# Fitting a nanobody to a bacterial cupin

The starting design is a nanobody that lies across the strands and neighbouring loops of its target, a cupin from Alphaproteobacteria. Every complex here is modelled, and every binding outcome is predicted rather than measured.

Target: MTVFNYDSEQGHGVAISSPNIKGHIVVLPEKGDATDWHKYGAGETYVVTAMTRFPFRREVRREDGTVEVEEYDLAAGSTIKRSGPFEHRVINLSDETVVFGKRS

Starting nanobody: QVQLQESGGGLVQPGGSLRLSCAASGFTFSDYAMYWVRQAPEKGLEWVSTILPDGKFKYYKDSVKGRFTVSRDNAKNTLYLQMNSLKPEDAAQYYCAALYLSDYETINYRGQGTQVTVSS

This is the structural model for those sequences.
Amino acid sequence: MTVFNYDSEQGHGVAISSPNIKGHIVVLPEKGDATDWHKYGAGETYVVTAMTRFPFRREVRREDGTVEVEEYDLAAGSTIKRSGPFEHRVINLSDETVVFGKRS
Amino acid sequence: QVQLQESGGGLVQPGGSLRLSCAASGFTFSDYAMYWVRQAPEKGLEWVSTILPDGKFKYYKDSVKGRFTVSRDNAKNTLYLQMNSLKPEDAAQYYCAALYLSDYETINYRGQGTQVTVSS
């Protein structure tokens, strides 16, 4: 089991992996906690399954440095799939801990 | 086939305790993150607790912290939720769920649920 702490400027979020999990379990404990920025290549698949209710902001960074903002509110148990290319981060908008699985 | 079977629900008085169990079969239990969700009448599905595959990382909804304890026994393929100091707002149908992530798929299973009723 490996715990990766996101950048402290992003708050207290963590990503957790193990030899038996090909993706990550992400925990964003508090409102405003965010993942690190992550770049996905063309054809790379990004899949998220909400384990909690998951109201979040997605920030998508362009090559010219502009940031586009999307907001979502996933019910627990729901799944989103996206294909690259993009660079993004995800920010917890909930007053509660958010937990989700992601893979690519 | 895959099964998640919850048990241990029932009627308790406020302040009482219950221990929920979730028996799993048909998949490699130790590879899955496990979680509990609940649903009260006329409410959406509400997350309660998550436990990671090795049982070392546990997370709780704020309103249940200190009262509920999630655990798992990977040798018995069983997930548990110890619920202490139960309140009327904890009354709900409780479901266990299993999440697996691989290169090829994401798998998210949910059981049929067990009812918890809290009344004086």

Numbering runs sequentially along each chain, without an antibody scheme. The binder's Tyr35, Trp47, Thr50 and Leu99 gather around target Met51, while CDR2 covers a hydrophobic patch including target Met1, Ile16, Ile21 and Ile25. CDR3 hydrogen-bonds to target Arg103 and the backbone of target Lys22, and framework Lys61 forms a salt bridge with target Glu96.

## F57Y and L99V

Binder Phe57 rests on target Met1 and Val3, and binder Leu99 on target Thr49 and Met51. What comes of adding a hydroxyl to one and shortening the other?

Predicted affinity falls, and the variant has no reliable pose. Valine may reach less far, or the hydroxyl may suit its nonpolar neighbours poorly.

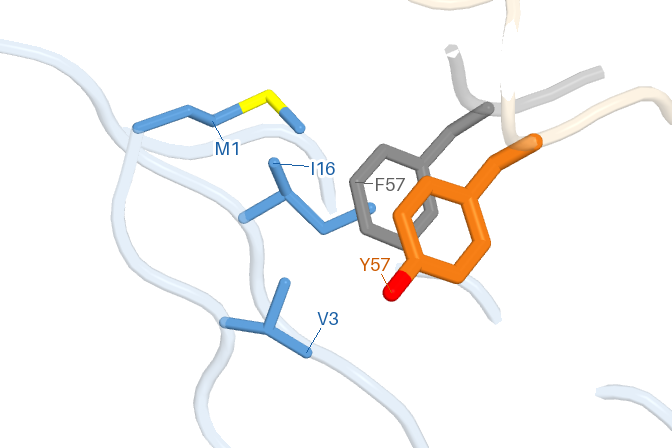
F57Y near target Met1, Val3 and Ile16, with the old side chain gray, the new orange and target residues blue. Dashes in these pictures mark polar contacts in a single prediction; the text goes by what most predictions agree on, which may be fewer bonds.

## Y35F and P53K

The binder's Tyr35 and Pro53 touch target Met51 and Ile21, respectively. How does it fare with one hydroxyl fewer and a new lysine?

Predicted affinity falls, leaving the placement uncertain. A charge beside isoleucine could be unfavorable, though the missing hydroxyl may also matter.

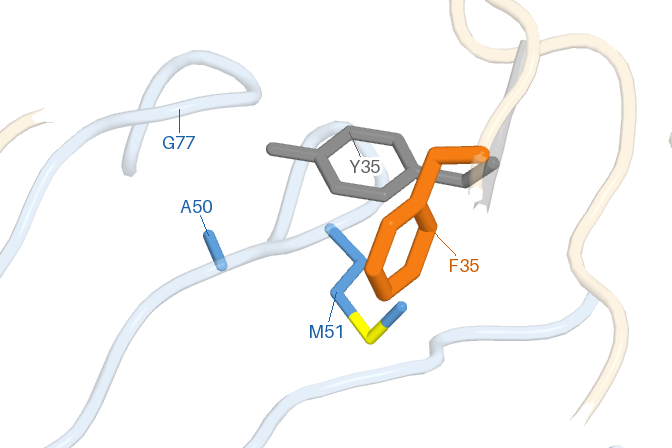
Y35F, overlaid on the earlier pose, near target Ala50, Met51 and Gly77.

## A33V and D103Q

Binder Ala33 grazes target Ile25 and Met51, while binder Asp103 hydrogen-bonds through its backbone to target Arg103. What if the first grows and the second loses its charge?

Predicted affinity rises, making this variant the current lead. Val33 nestles against target Ile21 and Ile25, and Gln103 keeps the backbone bond, although binder Leu52 loses target Ile25. Better hydrophobic filling is plausible, but neither mutation is tested alone.

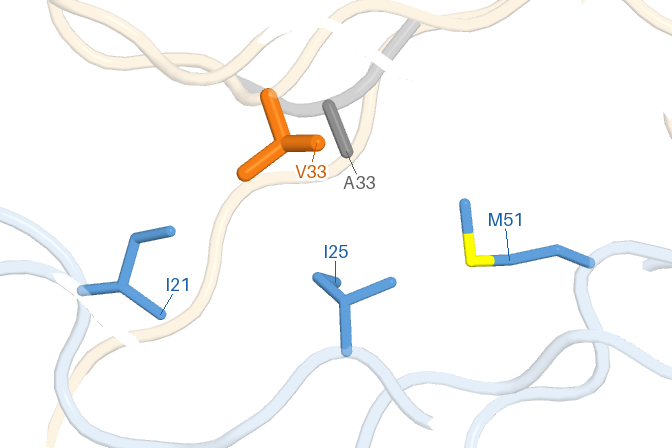
A33V beside target Ile21, Ile25 and Met51.

## Y35K and L101G

In the current lead, Tyr35 meets target Met51, and Leu101 lies against target Ile21 and Gly23. What do lysine and glycine do in their places?

Predicted affinity falls sharply, with no dependable pose. Lysine brings charge to a nonpolar contact and glycine removes a side chain, so both could contribute.

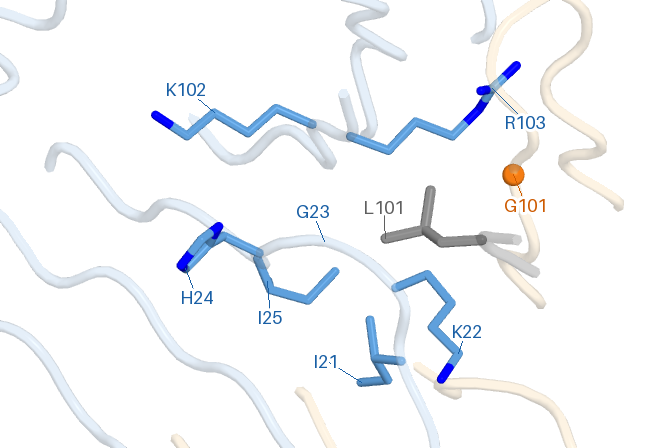
L101G, overlaid on the earlier pose, near target Ile21, Lys22 and Gly23.

## Y104F and T106Y

Binder Tyr104 brushes target Arg103, to which binder Thr106 hydrogen-bonds. Does that arginine prefer phenylalanine and tyrosine as neighbours?

Predicted affinity falls, and the arrangement is unresolved. Tyrosine may be too long to reproduce threonine's hydrogen bond.

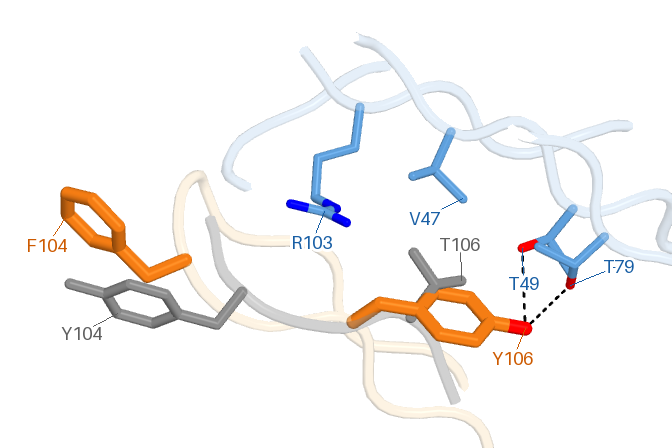
Y104F and T106Y near target Val47, Thr49 and Arg103.

## T50D and F57M

Binder Thr50 now only skims target Met51, and binder Phe57 leans on target Met1. How do an acid and a flexible methionine compare?

The fall in predicted affinity is large, and no trustworthy pose emerges. Burying a carboxylate near methionine may be costly, as may losing the aromatic ring.

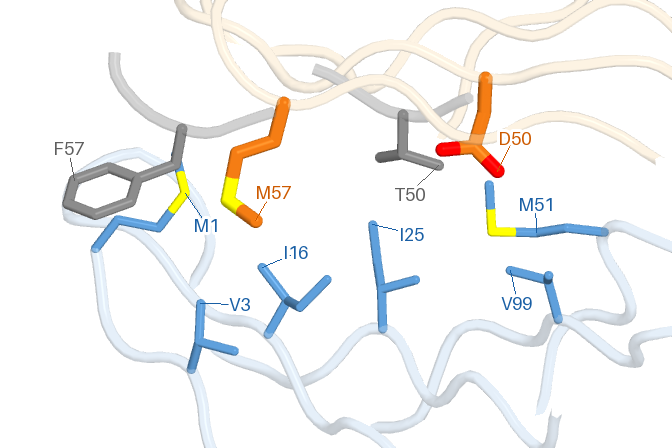
T50D and F57M near target Met1, Val3 and Met51.

## L52Y and Y59R

Binder Leu52 contacts target Met1, Ile16 and Ile21, while binder Tyr59 covers target Ile16 and Val27. What happens with tyrosine and arginine there?

Predicted affinity falls steeply, and the binder cannot be placed reliably. Extra bulk and a positive charge may both sit badly on this hydrophobic patch.

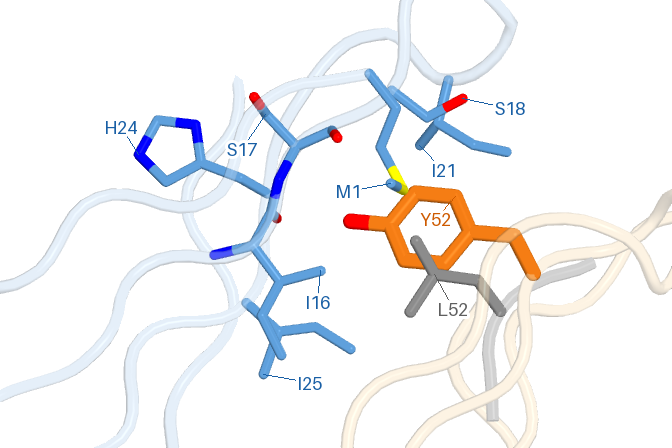
L52Y among target Met1, Ile16, Ile21 and Ile25.

## L52Y and Y104H

What if the same mutation of binder Leu52, on that hydrophobic patch, accompanies histidine in place of binder Tyr104, at the fringe of target Arg103?

Predicted affinity falls. Tyr52 hydrogen-bonds to the backbone of target Ile16 and presses against target Ile16, Ile21 and Ile25, while His104 stays peripheral. Position 52 loses target Met1, but the contacts do not clearly explain the result.

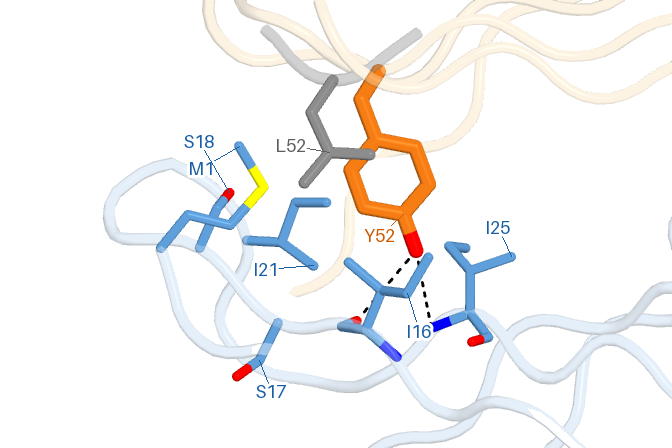
L52Y beside target Ile16, Ile21 and Ile25.

## L52Y and S102E

Binder Ser102 bonds to target Arg103 through its backbone. How does glutamate there combine with tyrosine replacing Leu52 on the hydrophobic patch?

This pairing brings a large fall in predicted affinity. Without a credible pose, the cause stays open, although every variant carrying Tyr52 so far trails the current lead.

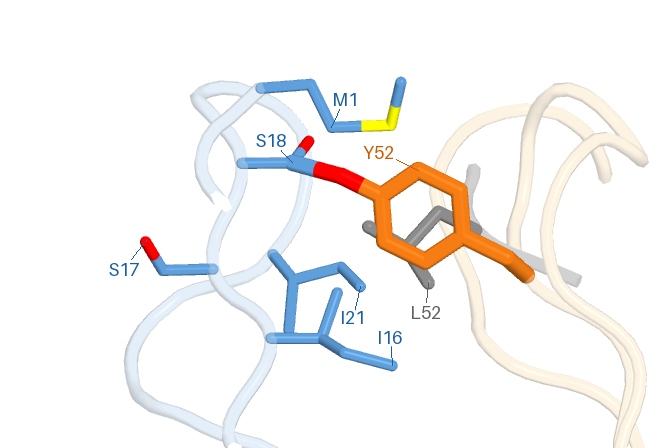
L52Y near target Met1, Ile16 and Ser18.

## S102E and Q103E

The backbones of binder Ser102 and Gln103 both engage target Arg103. Would two glutamates suit this positively charged neighbourhood?

Predicted affinity falls. Both backbone bonds persist and Glu102 rests against target Lys22, so the contacts offer no clear reason.

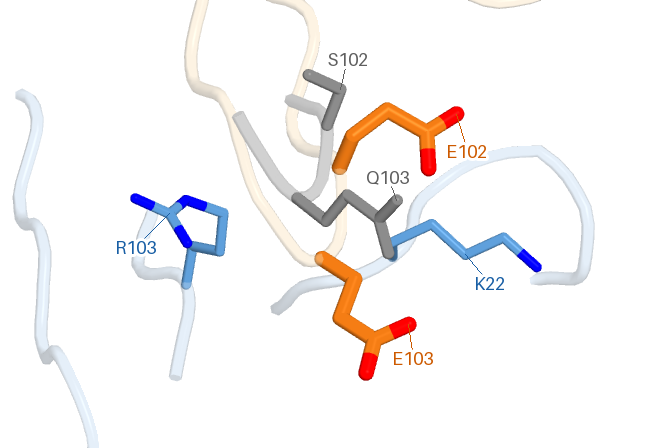
S102E and Q103E beside target Lys22 and Arg103.

## P53Y and L99E

Binder Pro53 sits against target Asn20 and Ile21, and binder Leu99 against target Thr49 and Met51. What follows from an aromatic ring at the first and an acid at the second?

Predicted affinity falls a long way, with the pose undetermined. Glutamate may lose hydration without finding a charged partner, but its effect cannot be separated from tyrosine's.

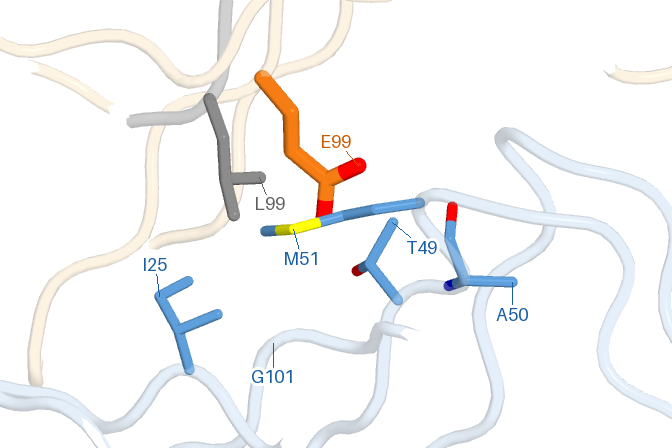
L99E near target Ile25, Thr49 and Met51.

## Y35R and E105Q

Binder Tyr35 contacts target Met51, while binder Glu105 lightly touches target Arg103. How does a shift toward positive charge at both positions play out?

Predicted affinity falls sharply, and no convincing pose results. As with lysine earlier, a charge at position 35 may be a poor partner for methionine.

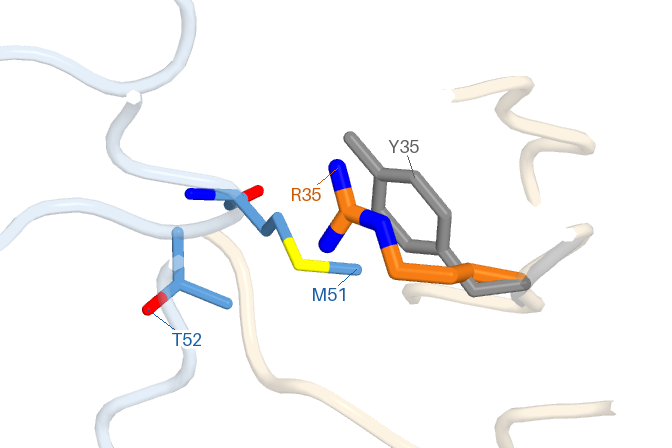
Y35R, overlaid on the earlier pose, beside target Met51 and Thr52.

## V33S and Y104E

Binder Val33 fits against target Ile21 and Ile25, and binder Tyr104 hardly reaches target Arg103. What do the more polar serine and glutamate bring?

They bring a fall in predicted affinity. Ser33 only grazes target Ile21, Ile25 and Met51, and Glu104 remains marginal. Thinner packing at position 33 may be responsible, even though binder Leu52 regains target Ile25.

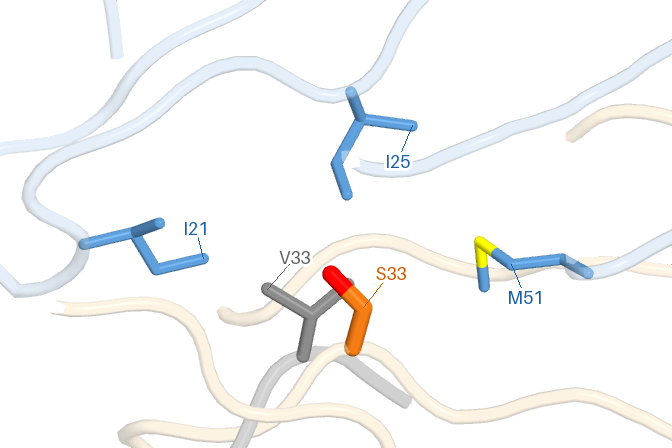
V33S beside target Ile21, Ile25 and Met51.

## P53F and Y104D

Binder Pro53 adjoins target Asn20 and Ile21, while binder Tyr104 skirts target Arg103. What happens when they become phenylalanine and aspartate?

Predicted affinity rises sharply, and this variant becomes the current lead. Phe53 spans target Met1, Ser18 and Ile21, while Asp104 makes little contact. Binder Asp31 gains a hydrogen bond to target Asn20, and binder Leu52 recovers target Ile25.

Meanwhile, the binder's Val33 and Tyr59 lose target Ile21 and Ile16, respectively, and its Asp62 approaches the like-charged target Glu96. Broader packing by the ring may outweigh these costs, but the gain belongs to the pair.

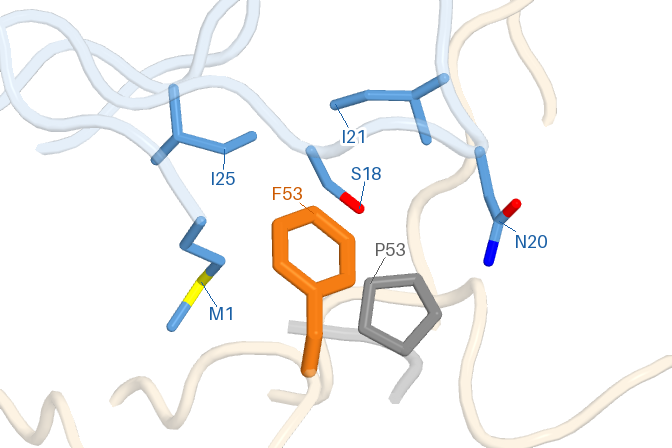
P53F among target Met1, Ser18, Asn20 and Ile21.

## K56R and Q103D

Binder Lys56 has no lasting target contact, and binder Gln103 bonds through its backbone to target Arg103. What does arginine at the first do alongside a restored aspartate at the second?

Predicted affinity is about unchanged, so the current lead stays. Arg56 brushes target Met1, while Asp103 keeps the bond and touches target Lys22. A backbone interaction plausibly tolerates this exchange.

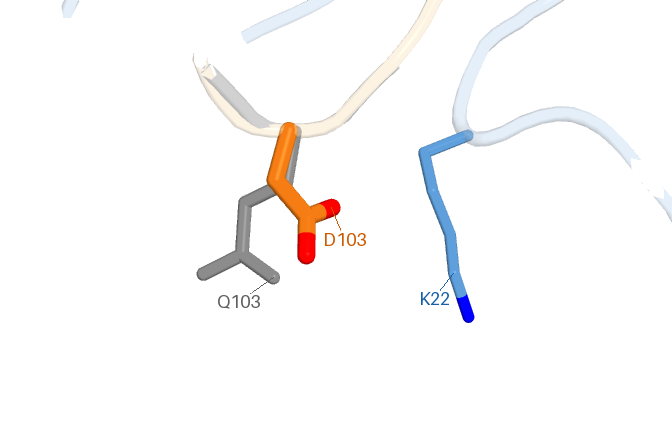
Q103D beside target Lys22.

## S102W and T106Y

Binder Ser102 and Thr106 are small residues that hydrogen-bond to target Arg103. How do large aromatics fare here?

Predicted affinity falls heavily, and the pose is uncertain. The rings may crowd CDR3 away from the arginine.

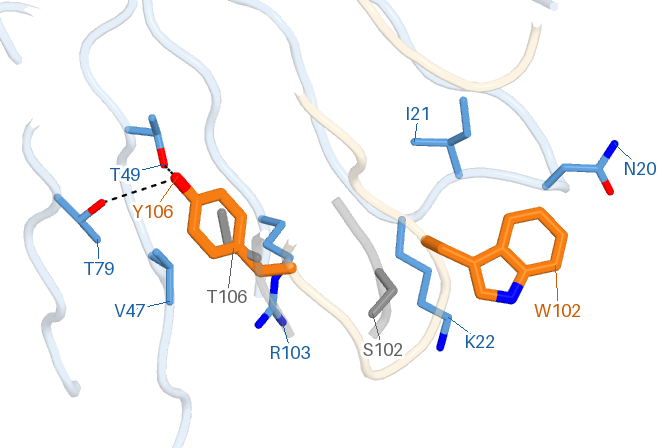
S102W and T106Y near target Lys22, Val47 and Arg103.

## Y100I and S102I

Binder Tyr100 lies on target Ile21, and the backbone of binder Ser102 holds target Arg103. What if both become isoleucine?

Predicted affinity falls sharply. Ile100 makes no consistent contact, and Ile102 loses the bond and merely grazes target Lys22. Binder Asp104 gains a backbone bond to target Arg103, but binder Leu52 loses target Met1, and binder Asn108 loses target Thr49 and Gly77. These scattered changes suggest that CDR3 shifts.

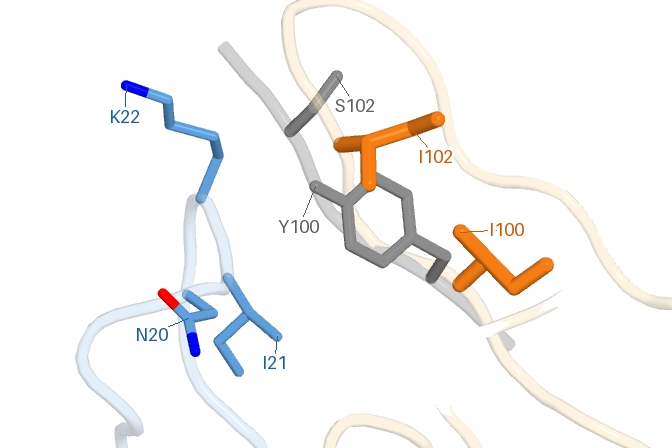
Y100I and S102I near target Asn20, Ile21 and Lys22.

## The design carrying A33V, P53F, D103Q and Y104D

The best design overall carries these four mutations, with a confidently modelled interface and predicted affinity far above that of the start.

Final nanobody: QVQLQESGGGLVQPGGSLRLSCAASGFTFSDYVMYWVRQAPEKGLEWVSTILFDGKFKYYKDSVKGRFTVSRDNAKNTLYLQMNSLKPEDAAQYYCAALYLSQDETINYRGQGTQVTVSS

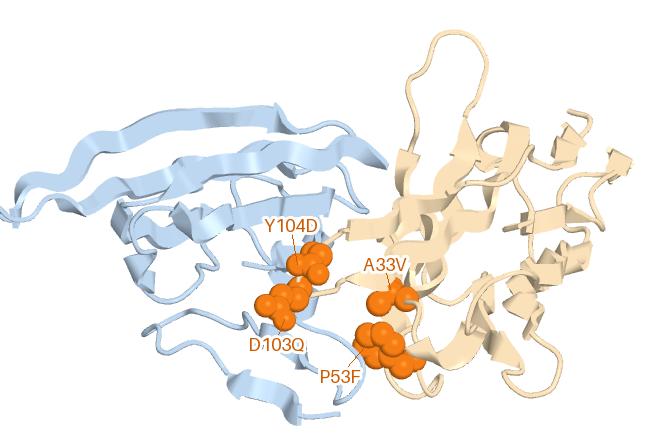
The final complex, with the target pale blue, the binder pale orange and side chains that differ from the start as orange spheres.

So what does this target want? The predictions favor hydrophobic cover of target Met51 by binder Val33, Tyr35, Trp47 and Leu99, with neutral Thr50 alongside. They also favor binder Leu52, Phe53, Phe57, Tyr59, Tyr100 and Leu101 across the patch formed by target Met1, Ile16, Ile21, Ile25 and Val27.

Target Arg103 is held largely by the CDR3 backbone, where small, polar Ser102 and Thr106 are favored and binder position 103 appears to accept glutamine or aspartate. Binder Asp31, Lys61 and Asn108 add polar links to target Asn20, Glu96 and Gly77.

Because the mutations come in pairs, advice on single positions is an inference. Still, the predictions weigh against charge at binder positions 35, 50, 59 and 99, tyrosine at 52 or 106, larger side chains at 102, and trimming those at 33, 99, 100 or 101.